# Fitting a minibinder to an HxlR family regulator

A phenylalanine sits among leucine, alanine and tyrosine side chains on this HxlR family transcriptional regulator from Actinomycetes, forming a greasy patch with charged residues around its rim. A helical minibinder of 71 residues was modelled against this site, and replacements were tried one at a time on the incumbent, the best design so far. Every structure and binding effect described here came from computation, so each is a plausible estimate that no experiment has checked.

Target sequence: MGQLKDAQAGTDSEARCQIVRSLDIVGEKWSLLIVRDALRGNTRFSEFRDSLGAPSDILATRLAKLVEAGVLEKRAYREPGSRERSSYHLTESGQGLALVIGALVQWGDEFHPYSGGASSRMVDAHDREPVELAFVTASGEALGPDEVSFVPGPAARVTW

Starting binder: SLKDEVLDIFEEYKNKAEEIDEKGGPEEKFRITVGAFEILRDDILDNENLTEDDVKEFEEDLERILERLKQ

Computed backbone of the complex, before any changes:
């Protein structure tokens, strides 16, 4: 895994490690939990605050960063008799982080299980049948993690 | 109190934004700071414990601070 050449500058256009770039967006405390809660349907600041118990200034900073990164988008809403408010909605990019959330759940259930079984489940949204993450070849064959290698791609700046 | 806590938070954000602007910090970091301020402003103005006079007073102060942050 390579280090970003311009990590000190904080730009993502010079990064060649997608894990580093992703952690710059979601690697701070609360950030992935906000995404989890957004995947559960939460859209309002108060909903995130009540669910997570995060200090309000930290929560606001995390939300603002996720919006800046294009993971969430800010929309206006107004309840009768109230001032205009903002709500925060997953973008297509943000929805794609469902795979990251699912990987964390699946890994945790496998190697750090709770007594009594899974605390949450992943299911097909249509028929509610259980689903799991797997590496899948172009022909549709599932591979285990020990059958997968990470190698340099065409955008790599160094061989590793 | 809630009012005092709110004002302390906004003063902290104002100072952060002024520090970034004065020192020539990253433009992205400045936008995130302003965005966080706007998010907190919206949540605080939704507080049902504020009277109409409190809301008006806060709104005027918050708008002034926000305009300075965006300049």
């Amino acid at each position: 895994m390579g280090q970003l050449k311009d990590a000190q500058a904080g730009t993502d256009s010079e990064a060649r490690c997608q894990i580093v770039r992703s952690l710059d967006i979601v690697g701070e405390k609360w950030s992935l939990l906000i995404v989890r809660d957004a995947l559960r349907g939460n859209t309002r600041f108060s909903e995130f605050r009540d669910s997570l118990g995060a200090p309000s200034d930290i929560l606001a900073t995390r939300l603002a960063k996720l919006v800046e990164a294009g993971v969430l988008e800010k929309r206006a809403y107004r309840e009768p008799g109230s001032r205009e408010r903002s709500s925060y909605h997953l973008t297509e990019s943000g929805q794609g982080l469902a795979l990251v959330i699912g990987a964390l759940v699946q890994w945790g259930d496998e190697f750090h299980p709770y007594s009594g079984g899974a605390s949450s489940r992943m299911v097909d949204a249509h028929d509610r049948e259980p689903v799991e993450l797997a590496f899948v070849t172009a022909s549709g064959e599932a591979l285990g993690p020990d059958e997968v290698s990470f190698v340099p791609g065409p955008a790599a700046r160094v061989t590793w | 109190s809630l009012k005092d806590e709110v004002l302390d938070i906004f003063e902290e954000y104002k100072n952060k934004a002024e520090e970034i602007d004065e020192k020539g910090g990253p433009e992205e970091k400045f936008r995130i700071t302003v965005g966080a301020f706007e998010i907190l402003r919206d949540d605080i103005l939704d507080n049902e414990n504020l009277t109409e006079d409190d809301v008006k007073e806060f709104e005027e102060d918050l708008e002034r601070i926000l305009e300075r942050l965006k300049q």

The binder's second helix lay across the site, with its Ile39 against the target's Phe45 and its Asp43 forming a salt bridge to the target's Arg49.

## The second helix against Ser86 and Ala60

The first trial, p.Asp42Tyr, brought a large predicted loss. The binder's Asp42 had hydrogen-bonded to the target's Ser86, whereas the tyrosine variant could not be placed reliably on the target. A bulky, neutral ring may be a poor substitute for a short carboxylate beside this arginine-rich stretch.

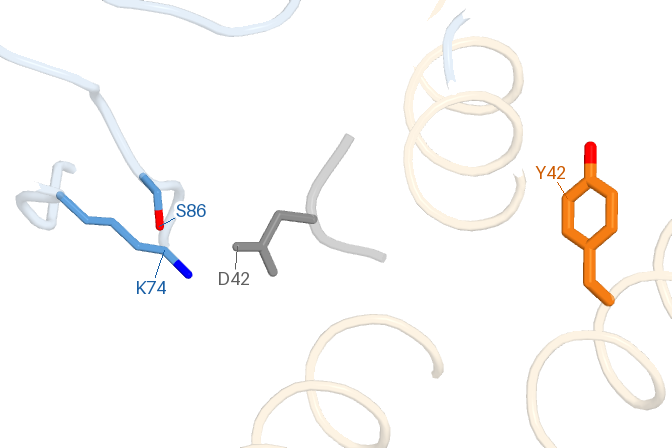
Binder p.Asp42Tyr overlaid on the earlier pose near target Lys74 and Ser86, with the old side chain gray, the new one orange and target residues blue. Dashes in these pictures mark polar contacts in a single prediction; the text counts only contacts that most of the models share.

With p.Ala36Leu, predicted affinity decreased sharply. The binder's Ala36 had rested against the target's Ala60 and Thr61, and leucine left the binding arrangement uncertain. Where two helices approach within a methyl group's reach, a longer side chain can push them apart.

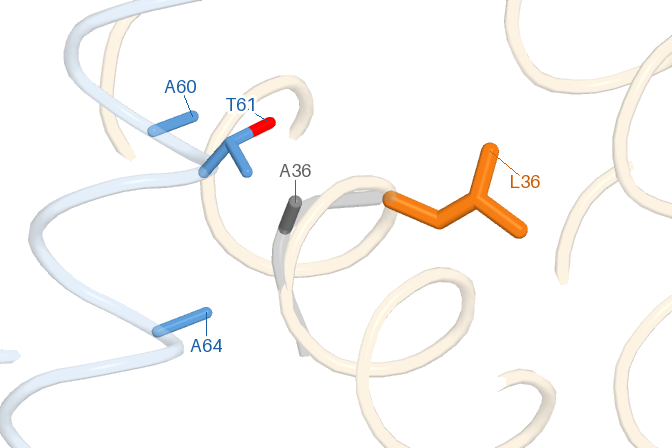
Binder p.Ala36Leu overlaid on the earlier pose beside target Ala60, Thr61 and Ala64.

At the same position, p.Ala36Phe also produced a large predicted loss. No dependable complex emerged, which again suggested too little room against the target's Ala60 and Thr61. The starting design remained the incumbent.

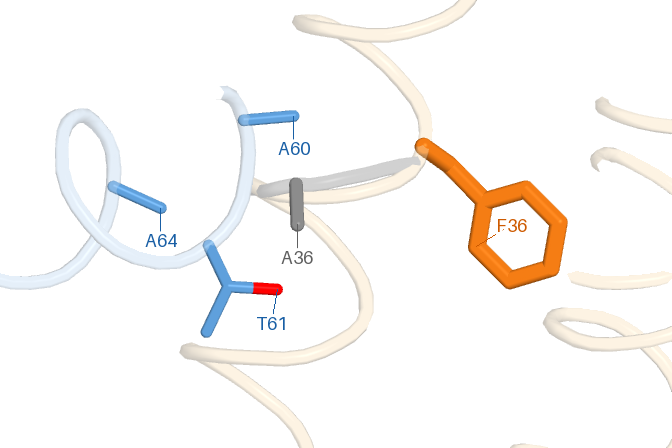
Binder p.Ala36Phe overlaid on the earlier pose beside target Ala60, Thr61 and Ala64.

## The scaffold behind the binding face

Predicted affinity increased greatly with p.Asp21Lys, which became the incumbent. Neither aspartate nor lysine at this spot in the binder's first helix touched the target consistently, so contacts did not explain the gain. Lysine favors helices more than aspartate does, and it may also have eased repulsion within this very acidic binder.

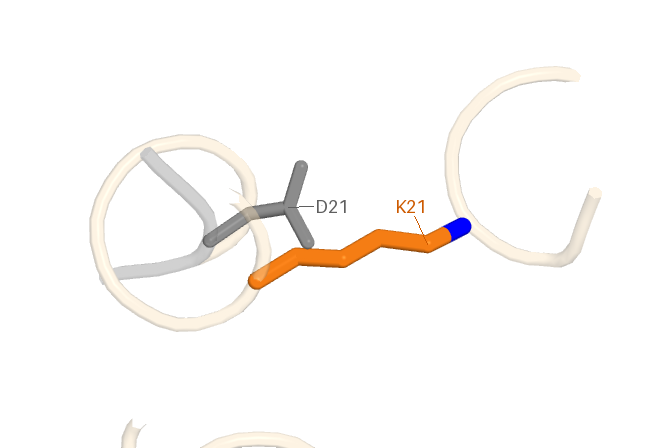
Binder p.Asp21Lys, with no target residue near enough to draw.

Next door, p.Ile20Val gave a predicted loss and was dropped. Neither residue had a lasting contact with the target. Valine is shorter by a carbon and may have supported the binder's own packing less well.

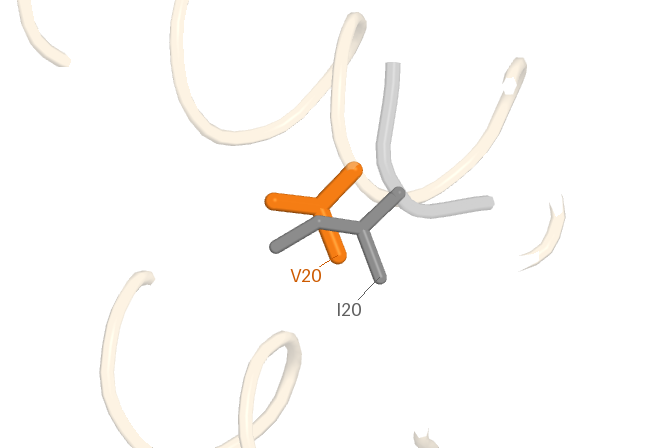
Binder p.Ile20Val, shown without target residues because none lies close.

The replacement p.Asp8Glu left predicted affinity essentially unchanged and was not kept. It lengthened a side chain in the binder's first helix while preserving its charge, and neither version engaged the target.

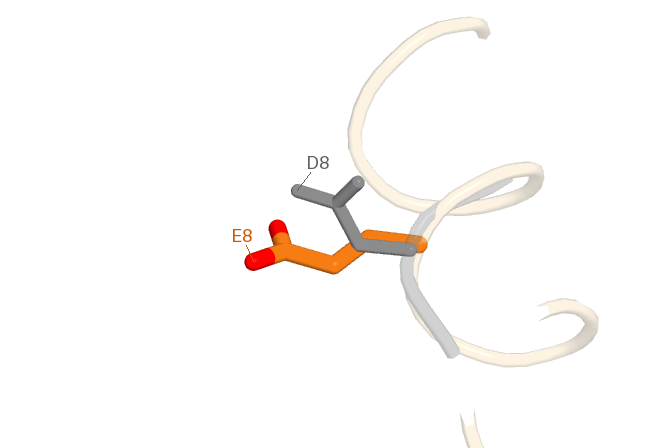
Binder p.Asp8Glu, with the target outside drawing range.

The same exchange in the third helix, p.Asp53Glu, made no appreciable predicted difference, and the incumbent stood. This binder position also lacked a steady target contact with either acid.

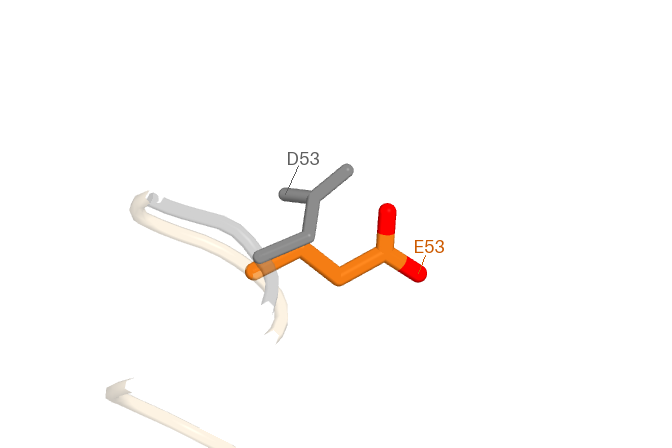
Binder p.Asp53Glu, with no target residue nearby to show.

A predicted gain followed p.Glu48Pro, and it was carried forward alongside Lys21. The position lay in the loop after the binder's second helix, with no persistent target contact before or after. Proline restricts the backbone, so it may have steadied that turn.

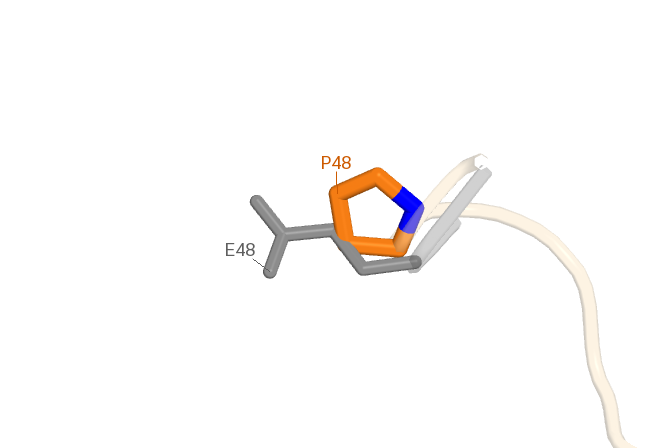
Binder p.Glu48Pro, too far from the target for any of its residues to be drawn.

## The flanks at Glu68 and Asp57

Predicted affinity decreased with p.Glu28Leu, which was set aside. The binder's Glu28 had leaned on the target's Glu68, and leucine did likewise, but the binder's Ile32 lost touch with the target's Ala64. Removing one of two neighboring acids might look attractive, yet this polar edge apparently offered leucine little reward.

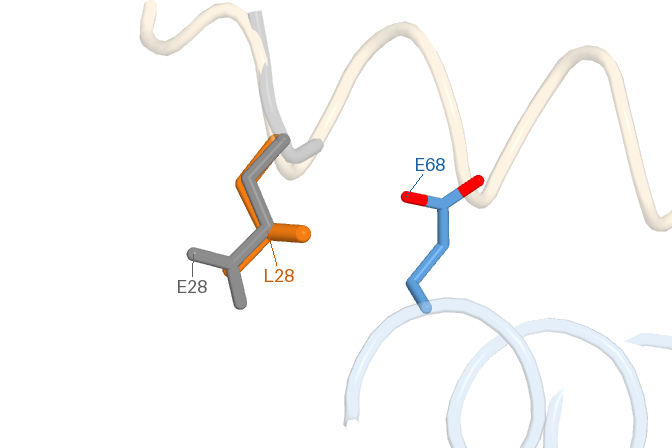
Binder p.Glu28Leu next to target Glu68.

For p.Tyr13His, predicted affinity held about level, and the incumbent stayed. Tyr13, in the binder's first helix, had lain against the target's Asp57 and hydrogen-bonded to both that residue's backbone and Thr61. Histidine kept only the packing, suggesting that those hydrogen bonds contributed little.

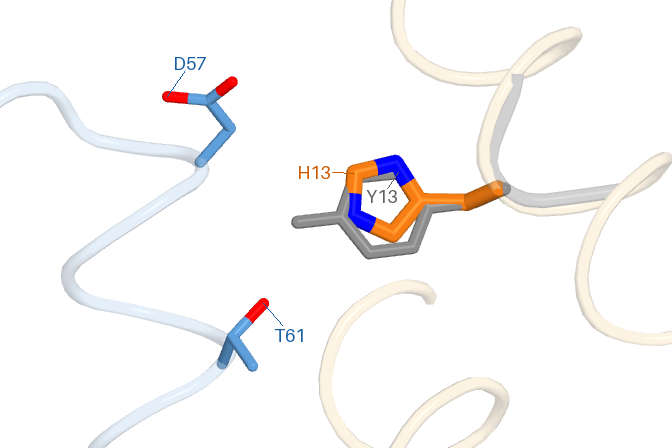
Binder p.Tyr13His beside target Asp57 and Thr61.

The trial of p.Tyr13Arg ended in a large predicted loss and was discarded. Arginine reproduced tyrosine's packing and hydrogen bonds, and the binder's Asp46 even gained packing against the target's Arg85. The contacts therefore offered no explanation, though a compact ring may suit this position better than a flexible, charged chain.

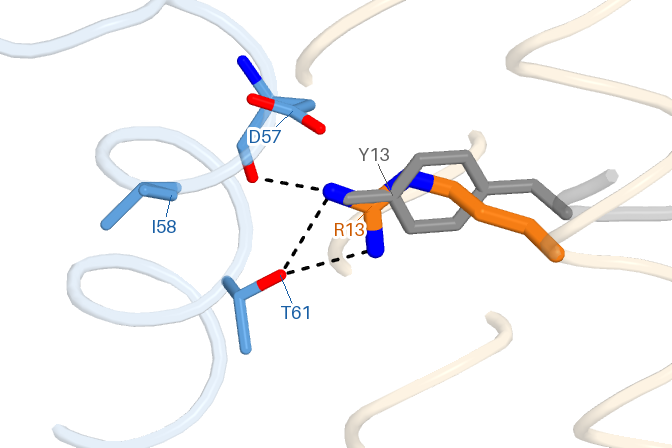
Binder p.Tyr13Arg beside target Asp57, Ile58 and Thr61.

## The Phe45 patch and its basic rim

Predicted affinity decreased steeply with p.Ile39Leu, so isoleucine stayed. Both isomers touched the target's Phe45, Ala60, Leu63, Ala64 and Tyr88, but the surroundings shifted. The binder's Tyr13 lost its hydrogen bond to the target's Thr61, and its Ala36 lost contact with that threonine. At the target's Arg83, a salt bridge from the binder's Glu59 replaced one from Asp46, while the binder's Arg41 brought a like charge close. Leucine branches farther from the backbone than isoleucine, and that shape may have seated the whole helix differently.

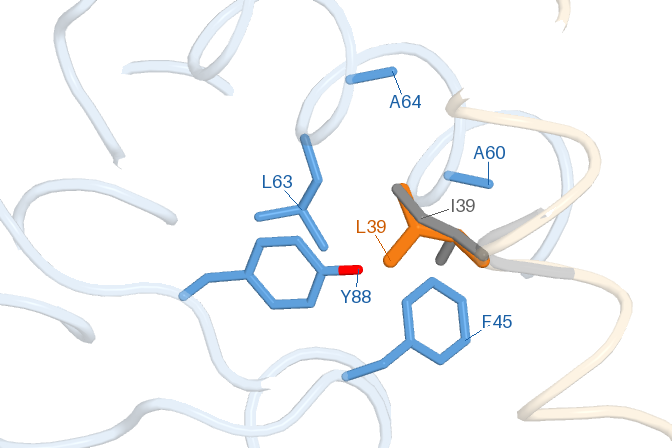
Binder p.Ile39Leu among target Phe45, Ala60, Leu63, Ala64 and Tyr88.

The replacement p.Glu38Ile gave a predicted loss and was not retained. The binder's Glu38 had formed a salt bridge with Lys74 on a target strand, which isoleucine only grazed. Losing that charge pair was the likely cost.

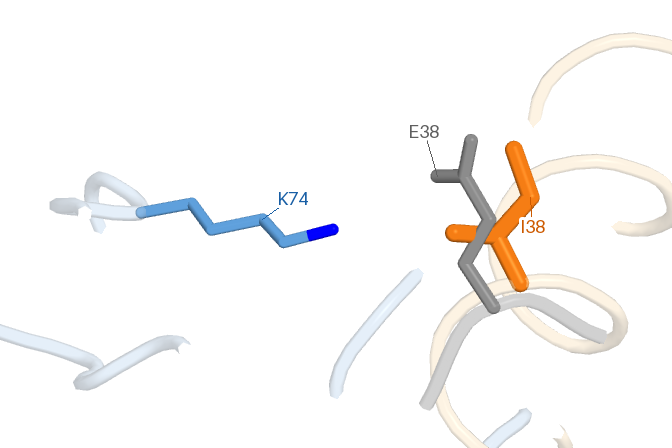
Binder p.Glu38Ile beside target Lys74.

With p.Leu45Arg, predicted affinity decreased, leaving the incumbent in place. Leucine and arginine at this binder position both lay against Arg83 in a target loop. The binder's Asp42 gained a hydrogen bond to the target's Ser86, but its Asp46 lost the salt bridge to Arg83, and its Glu12 came near the like-charged target Asp57. Adding positive charge beside the target's arginines probably worked against the acids that paired with them.

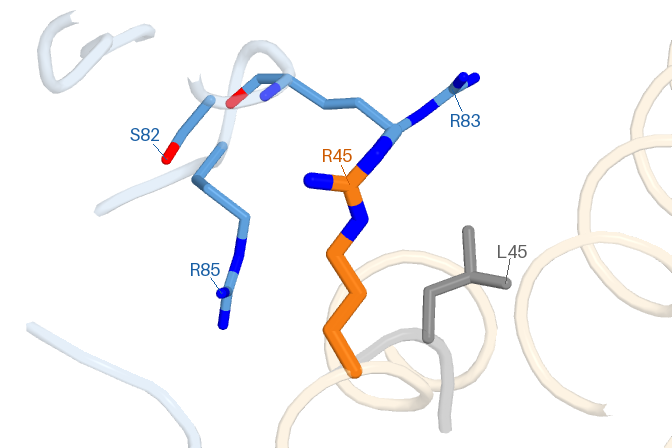
Binder p.Leu45Arg near target Ser82, Arg83 and Arg85.

## The third helix and the Ala60 surface

Predicted affinity increased with p.Glu59Ala, which joined Lys21 and Pro48 in the incumbent. Glu59, in the binder's third helix, had bridged to the target's Arg83 in the starting design, but by now it made no steady contact, and neither did alanine. Elsewhere, the binder's Leu40 gained packing on the target's Phe45, as did its Asp46 on Arg85. The binder's Tyr13 let go of the target's Asp57 and Thr61, while its Asp61 approached Asp57 despite their shared charge. The benefit seemed indirect, perhaps arising from a small change in how the binder sat.

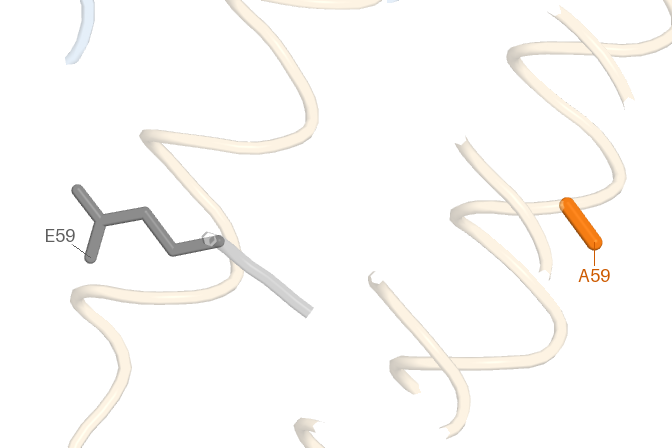
Binder p.Glu59Ala, with the old binder overlaid on the new pose and no target residue close enough to draw.

A predicted loss came with p.Ala36Ile, and alanine was kept. In this incumbent, the binder's Ala36 touched only the target's Ala60, while isoleucine reached Thr61 too. The binder's Leu40 and Asp42 gained packing on the target's Asp57 and Arg83, respectively. However, packing disappeared between binder Ile32 and target Ala64, binder Leu40 and target Phe45, and binder Arg64 and target Asp57. As with leucine and phenylalanine, extra bulk appeared to disturb a close fit.

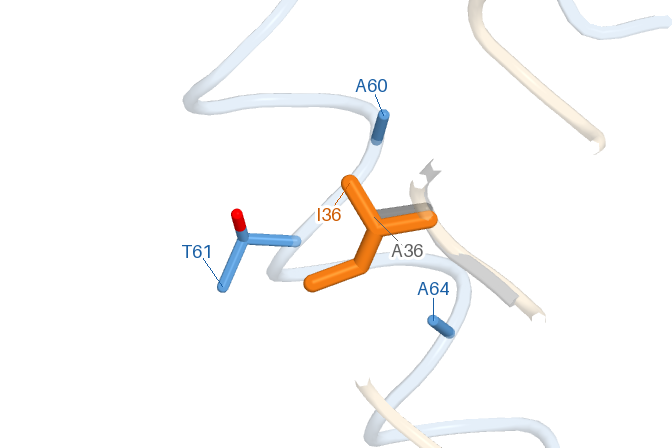
Binder p.Ala36Ile beside target Ala60, Thr61 and Ala64.

## What the target favors

The best design overall combined p.Asp21Lys, p.Glu48Pro and p.Glu59Ala. Its interface was modelled with confidence, and its predicted affinity was far above that of the start.

Final binder: SLKDEVLDIFEEYKNKAEEIKEKGGPEEKFRITVGAFEILRDDILDNPNLTEDDVKEFAEDLERILERLKQ

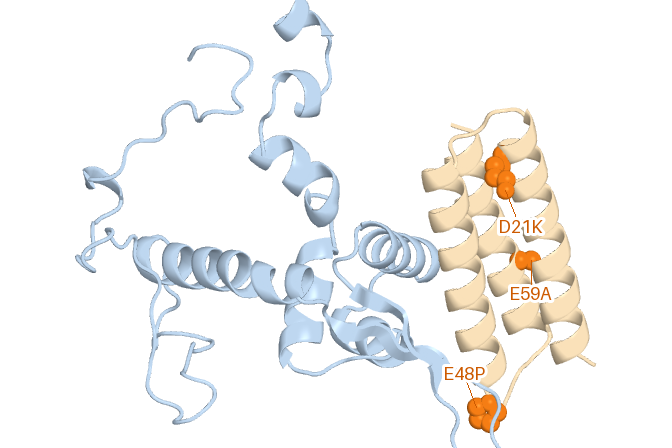
The final complex, with the target pale blue, the binder pale orange and the side chains that differ from the start as orange spheres.

The predictions favored a closely fitted hydrophobic center: isoleucine at binder position 39 on the target's Phe45 patch, and a small alanine at 36 against the target's Ala60. The binder's Ile32 and Leu40 extended that packing, although neither was varied.

Along the target's basic rim, the modelled interface relied on acids. Binder Glu38 paired with Lys74, Asp42 with Arg83, Asp43 with Arg49, and Asp46 with Arg83 and Arg85, while a neutral Leu45 lay against Arg83. On the acidic flanks, binder Arg31 paired with the target's Glu68, and binder Arg64 and Arg68 with its Asp57. Of these charged binder residues, only Glu38 and Asp42 were tested.

The predictions argued against bulk at binder position 36, leucine at 39, arginine at 13 or 45, and greasy or aromatic replacements for the acids at 28, 38 and 42. They favored preserving that binding face and adjusting the scaffold behind it, since every predicted gain came from a position without a steady target contact.